# Designing a minibinder for RelE

The target is the bacterial addiction module toxin RelE.

Target sequence: MRIISKRTLVDFWLVHAAAQRPLDEWFRFVRRAEWENSQDIKRDFASASFLGDNRVVFNIGGNKFRLIVWVNYAAQAVYIKFIGTHAEYDKIDVEKI

Starting binder: DEEELAVRRFAKQMIKDLRKYRKRNGVSEKVIELAISAIEKAVENGVSKKELENLVTAIFIYLDEKYGAYDDEEEESQ

Backbone model:
């Protein structure tokens, strides 16, 4: 998948060092992934949640961080909409992301 | 109808994301306004949700290639 963008992840883990390894692992895996549907994502990331409209929530570093993406399967692209701590995630309105 | 509502909702969300992308990556206001205008015009012309999704994806890929730090892979050499 094409990931838009690694800079969003790097900027986050420069402030939250504990996120670096799990986000880098997520990034490297997803770069090689060829997801065709949400079932492929769930198979690779069992704790993933689906918000509708091809939006996916990943748990990063156990329960420390939340990553929200938008997936375009036809274009094999993943857009990073949000990365934050669990507390920051609890404050956002996911219907508006 | 339901598809039209979904298209408009998606467009509204992606326009917000474009404005966030502009602030984060220093994209000129003119470039972002052109991208927003293209999305709005596509919605007015009655494109399908899939067509709009692909248009938005192409816009973000273009912006990422021009303004994204993804091309700055020098971090490993530092």
């Amino acid at each position: 998948m094409r990931i838009i963008s690694k800079r969003t992840l790097v900027d986050f883990w420069l402030v939250h060092a504990a996120a670096q390894r799990p986000l880098d692992e997520w990034f490297r895996f997803v770069r090689r992934a060829e997801w065709e549907n949400s079932q492929d994502i769930k198979r690779d990331f069992a704790s993933a949640s689906f918000l509708g409209d091809n939006r996916v929530v990943f748990n990063i570093g156990g329960n420390k961080f939340r990553l929200i993406v938008w997936v375009n399967y036809a274009a094999q692209a993943v857009y990073i909409k949000f990365i934050g701590t669990h507390a920051e995630y609890d404050k956002i309105d996911v219907e508006k992301i | 109808d339901e598809e039209e509502l979904a298209v408009r909702r998606f467009a509204k969300q992606m326009i917000k994301d474009l404005r966030k992308y502009r602030k984060r990556n220093g994209v000129s206001e003119k470039v972002i306004e052109l991208a927003i205008s293209a999305i709005e015009k596509a919605v007015e012309n009655g494109v399908s949700k899939k067509e709009l999704e692909n248009l938005v994806t192409a816009i973000f890929i273009y912006l990422d290639e021009k303004y994204g730090a993804y091309d700055d892979e020098e971090e490993e050499s530092q």

All structures and binding outcomes here are computed predictions, and none comes from an assay.

## Helix 1 and the target's C-terminal end

The first design changes R to F at position 9 and F to Y at position 10. In the starting binder, our initial reference, R9 grazes the target's D53 and F10 rests against its W70. The pair is predicted to impair binding severely. No reliable pose emerges, so the contacts cannot tell us which mutation matters.

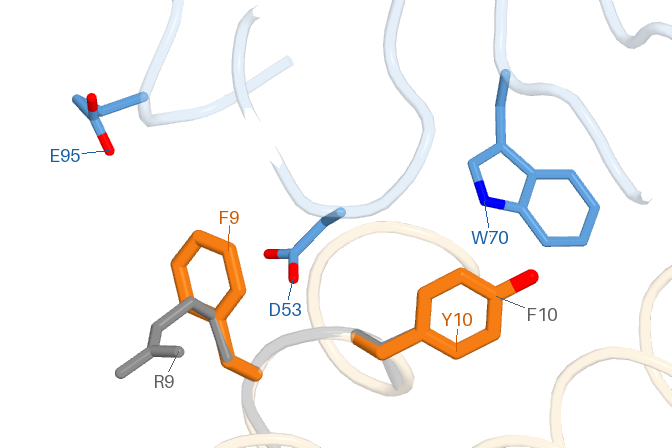
R to F at position 9 and F to Y at position 10, overlaid on the reference pose near target D53, W70 and E95, with old side chains gray, new ones orange and target residues blue. Each close-up shows one of several predicted models, with close polar atoms joined by dashes; the discussion ignores those that don't recur across predictions.

Next come L to A at position 5, Q to E at 13, N to H at 25 and K to T at 41. Q13 hydrogen-bonds to the backbone of target E95, N25 brushes target R7, and the other two make no steady contact. Predicted binding is about the same, so the reference stays. E13 leans on target K96, while H25 meets R7 and hydrogen-bonds to target S5. New contacts need not add up to a gain.

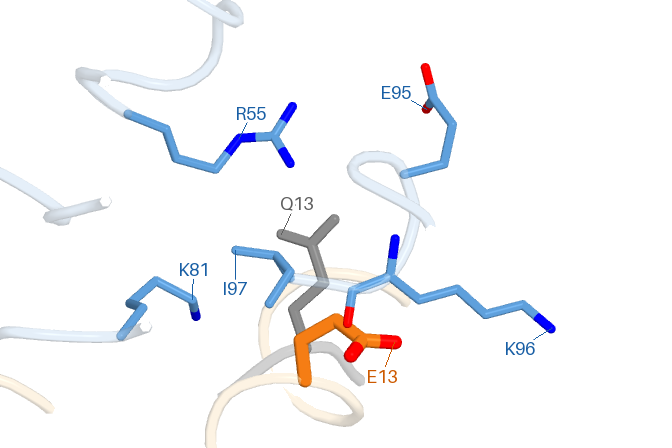
Q to E at position 13, with target R55, K81, E95, K96 and I97.

## Helix 3, from R2 to W70 of the target

This design combines K to E at position 20, I to L at 61, E to R at 65 and A to V at 69. I61 touches target R2 and E65 forms a salt bridge with it, while K20 and A69 have no steady partners. The set is expected to reduce affinity and is dropped. E20 pairs with target K81, but the pose shifts, L61 moves to target A75, and binder F10, Q13 and D17 lose contacts. Charge repulsion between R65 and R2 may contribute.

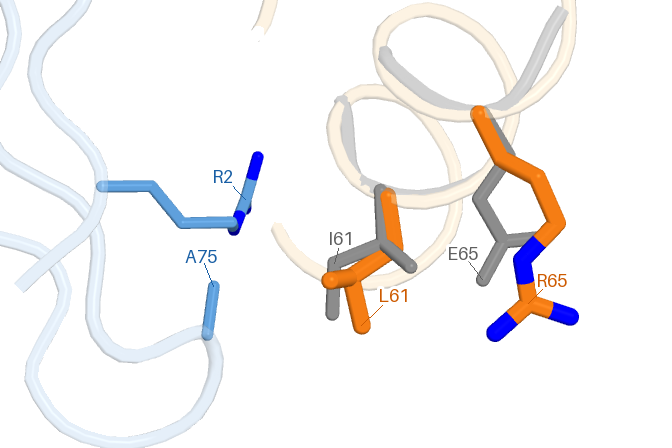
I to L at position 61 and E to R at 65 near target R2 and A75, with the old binder overlaid on the new pose.

Now try E to M at position 53 and E to D at 65, residues that meet target W70 and R2 respectively. The modelled interface is about as good as before, and the reference holds. M53 keeps W70 and adds target N54 and N72, while the shorter D65 preserves the salt bridge.

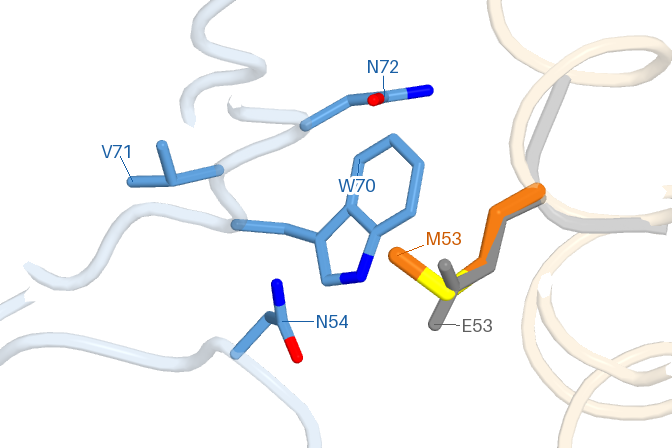
E to M at position 53, with target N54, W70, V71 and N72.

The next mutations are K to D at position 16, E to N at 53, D to Q at 64 and A to M at 69. K16 skims target K96, E53 lies against W70, D64 pairs with R2 and touches target I4, and A69 has no steady contact. The modelled interface deteriorates sharply, leaving no dependable pose. Removing the charge at 64 could contribute, but no mutation is isolated.

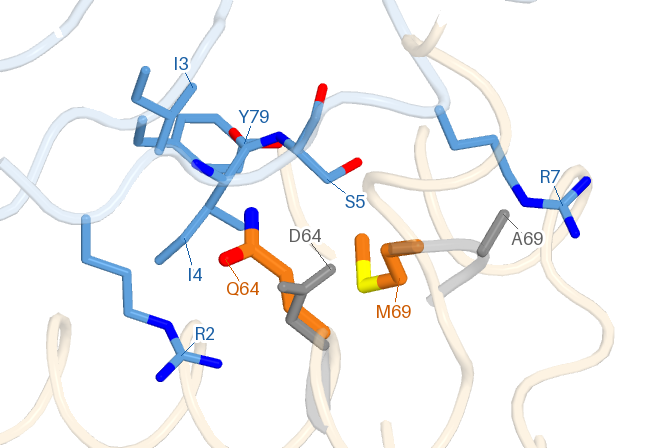
D to Q at position 64 and A to M at 69, overlaid on the reference pose near target R2, I3, I4, S5, R7 and Y79.

## The middle of helix 1

Here we change Q to I at position 13, which hydrogen-bonds to the target's E95 backbone, and D to S at 71, which has no steady partner. The pair is predicted to boost binding and becomes the reference. I13 nestles against target K96 and I97, and binder E65 gains contact with R2. Isoleucine plausibly suits those long carbon-rich side chains, though S71 may share the credit.

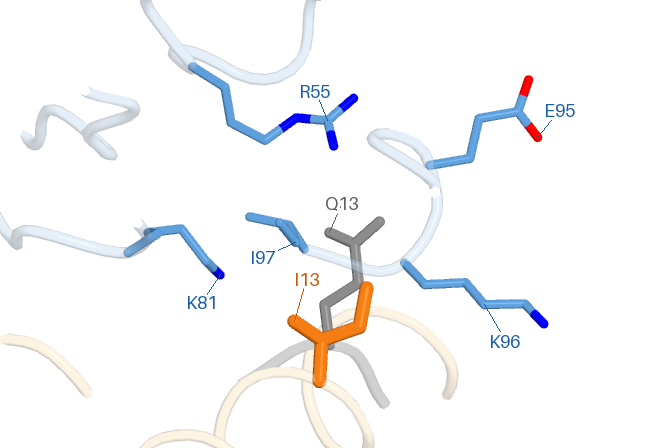
Q to I at position 13, with target R55, K81, E95, K96 and I97.

The following design takes I to F at position 13 and D to E at 17. I13 holds K96 and I97, while D17 touches target Y79 and forms a salt bridge with K81. This is predicted to diminish binding and is set aside. F13 loses I97, E17 hydrogen-bonds to Y79 but loses K81, and binder R24 no longer lies against target T8. Either larger side chain may fit poorly.

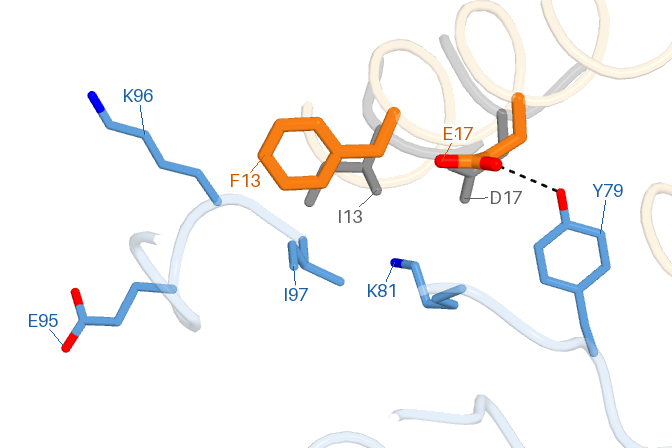
I to F at position 13 and D to E at 17, with target Y79, K81, E95, K96 and I97.

## The end of helix 3, and position 16

A single mutation, D to P at position 64, replaces a salt-bridge partner of target R2. It is expected to reduce affinity greatly. P64 makes no steady contact, and neighboring E65 loses R2 too. Proline lacks a backbone NH and probably distorts the helix.

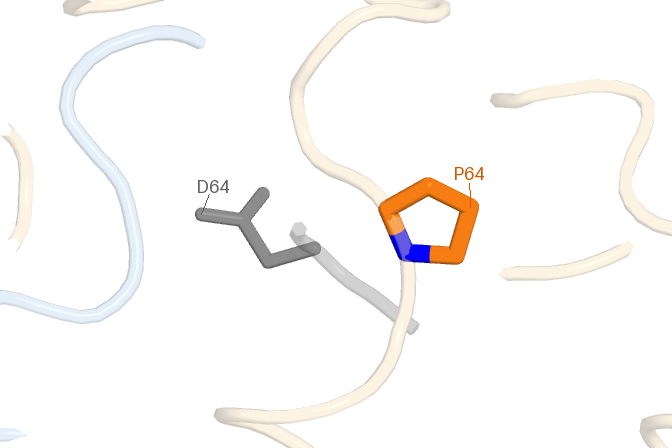
D to P at position 64, with the old binder overlaid on the new pose.

What about D to E at position 64, replacing that same R2 partner? This is predicted to improve binding and gives a new reference. E64 settles against target S5 and gives up the R2 salt bridge. The contacts do not readily explain the gain, although glutamate keeps the charge and generally suits helices better than aspartate.

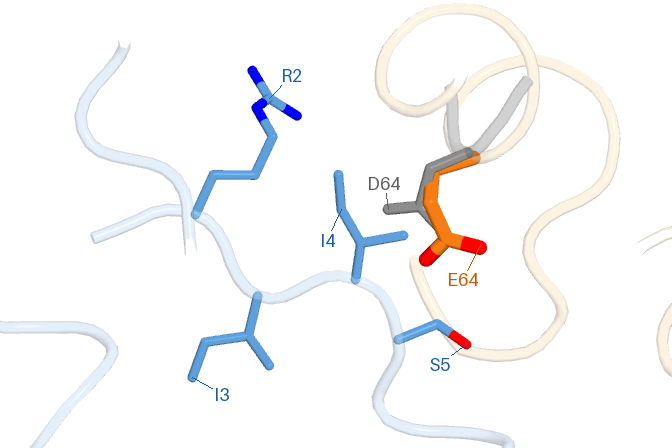
D to E at position 64, with target R2, I3, I4 and S5.

Over on helix 1, K to A at position 16 trims a residue with no steady contact in this reference. Predicted binding hardly moves, and K16 stays. Alanine finds no partner either, suggesting the position contributes little.

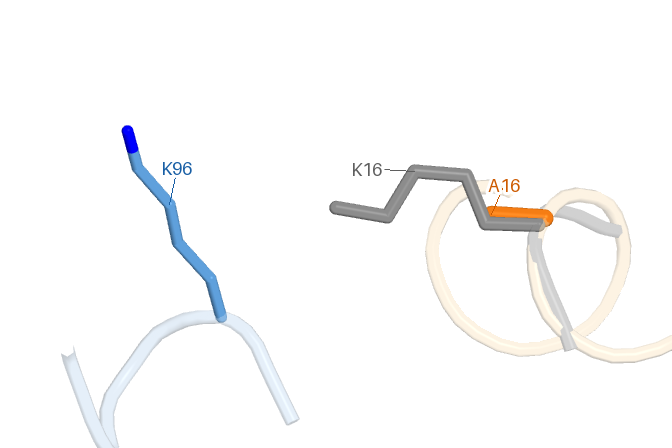
K to A at position 16, near target K96.

Then E to R at position 64 reverses the charge beside target S5. The modelled interface deteriorates badly. The binder adopts a different pose, with R64 only grazing target Y73, A74 and Q76. A positive charge near target R2 is probably unwelcome.

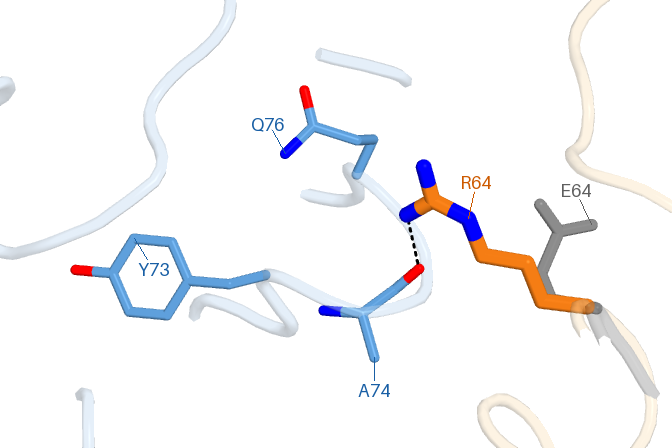
E to R at position 64 near target Y73, A74 and Q76, with the old binder overlaid on the new pose.

## The binder's tail and helical faces

This design makes R to Q at position 24, I to W at 61, E to D at 74 and Q to D at 78. R24 engages target R7, T8 and D11, I61 touches R2, E74 meets target F27 and R31, and Q78 has no steady contact. The combination is predicted to impair binding and is discarded. W61 spreads across target R2, I4, A75 and A77, but D74 loses its partners and Q24 keeps only a backbone hydrogen bond to R7. Losing the salt bridge from R24 to D11 may outweigh the added packing.

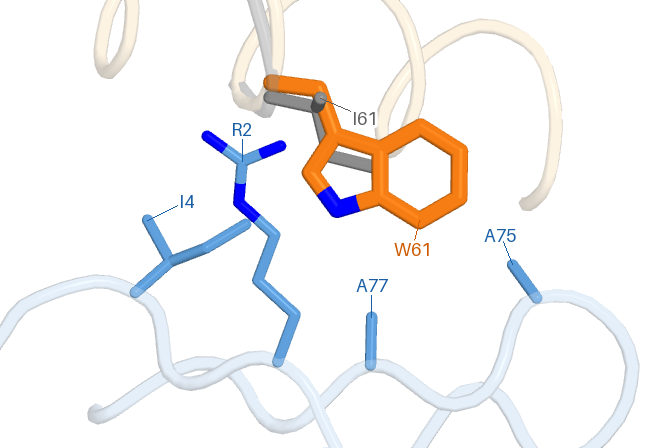
I to W at position 61, with target R2, I4, A75 and A77.

Next are E to L at position 53, which lies against target W70, and S to D at 77, which brushes target R31. The pair is predicted to diminish binding greatly. L53 trades W70 for target N72, and D77 has no steady contact. Since methionine was tolerated at 53, branching may matter more than lost charge, though D77 could also be responsible.

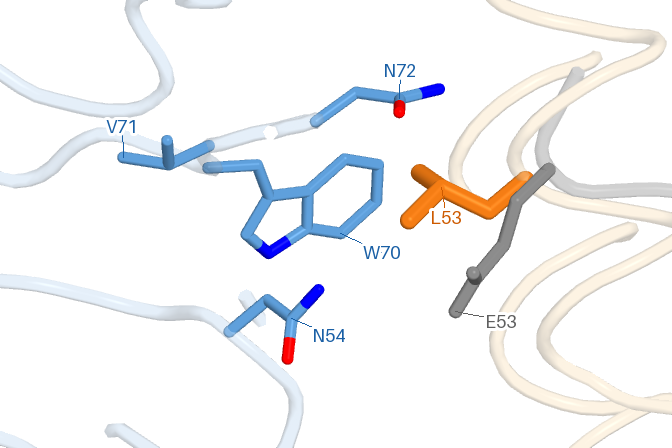
E to L at position 53, with target N54, W70, V71 and N72.

On its own, E to Q at position 74 neutralizes a residue that touches target F27 and forms a salt bridge and a backbone hydrogen bond with R31. Expected affinity is essentially unchanged, and the reference stands. Q74 keeps none of those contacts, so they appear dispensable.

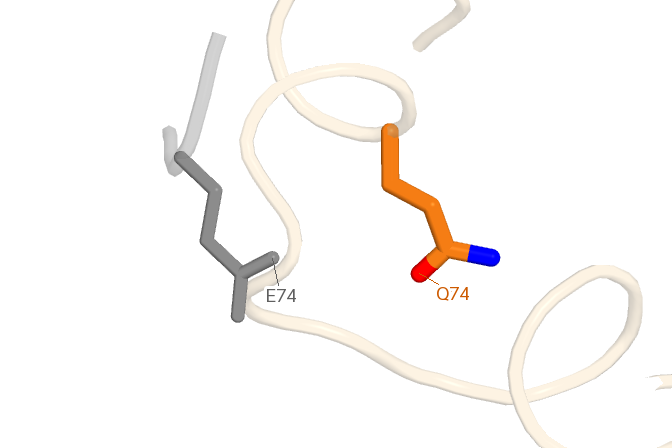
E to Q at position 74, with the old binder overlaid on the new pose.

Another design combines K to F at position 50, N to Q at 54, I to L at 61 and E to S at 74. Binder K50 has no steady partner, N54 hydrogen-bonds to target N72, I61 touches R2, and E74 meets F27 and R31. The set is expected to enhance affinity and becomes the reference. F50 covers target A74, Q54 keeps N72, L61 adds I4, and S74 lets go. Extra hydrophobic contact is a plausible reason, but no single mutation can claim it.

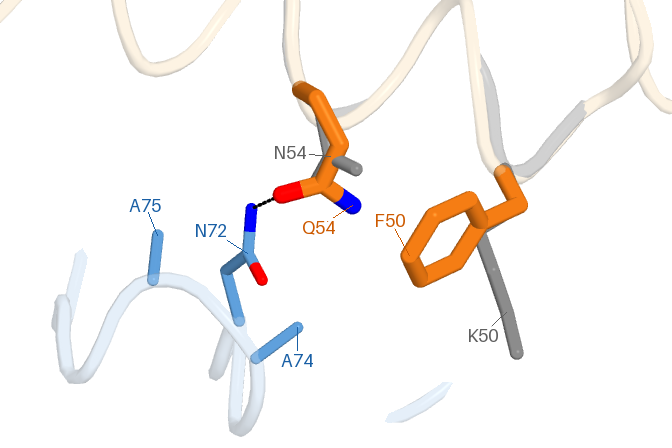
N to Q at position 54 and K to F at 50, with target N72, A74 and A75.

At the binder's N-terminus, E to A at position 2 replaces a residue without steady contacts. Predicted binding stays level, and E2 is retained. Alanine makes no steady contact either.

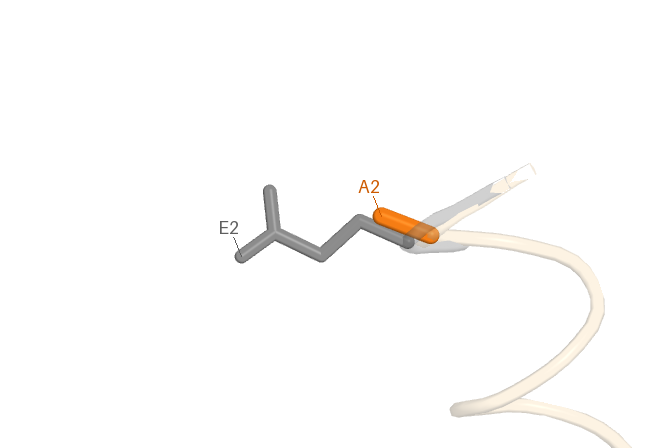
E to A at position 2 of the binder.

## What RelE wants from a binder

The best design carries I13, F50, Q54, L61, E64, S71 and S74. It has a confidently modelled interface and is predicted to bind far better than the start.

Final binder: DEEELAVRRFAKIMIKDLRKYRKRNGVSEKVIELAISAIEKAVENGVSKFELEQLVTAIFLYLEEKYGAYSDESEESQ

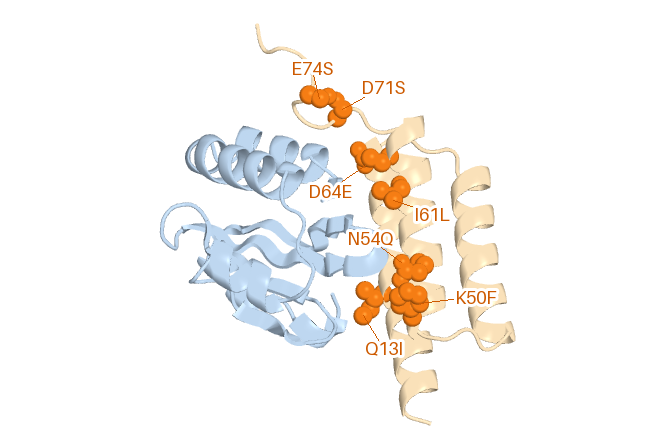
The final complex, with the target pale blue, the binder pale orange and side chains that differ from the start as orange spheres.

The predictions favor hydrophobic binder residues along both contacting helices: F10 on target W70, I13 on K96 and I97, F50 on A74, F60 on I4 and Y79, and L61 on R2 and I4. Binder E53 also rests on W70, where unbranched methionine appears acceptable.

Polar contacts surround this core. Binder Q54 and T57 hydrogen-bond to target N72, and salt bridges join binder R9, D17, R24, K49 and D72 to target E95, K81, D11, D53 and R31 respectively. Most were never tested individually.

The clearest preference is at binder position 64, where the predictions favor glutamate over aspartate and strongly disfavor proline and arginine. With less certainty, they argue against enlarging 13 and 17 together, changing 9 and 10 to F and Y, shortening R24, or placing leucine at 53 or arginine at 65. Positions 2, 16 and 74 appear forgiving.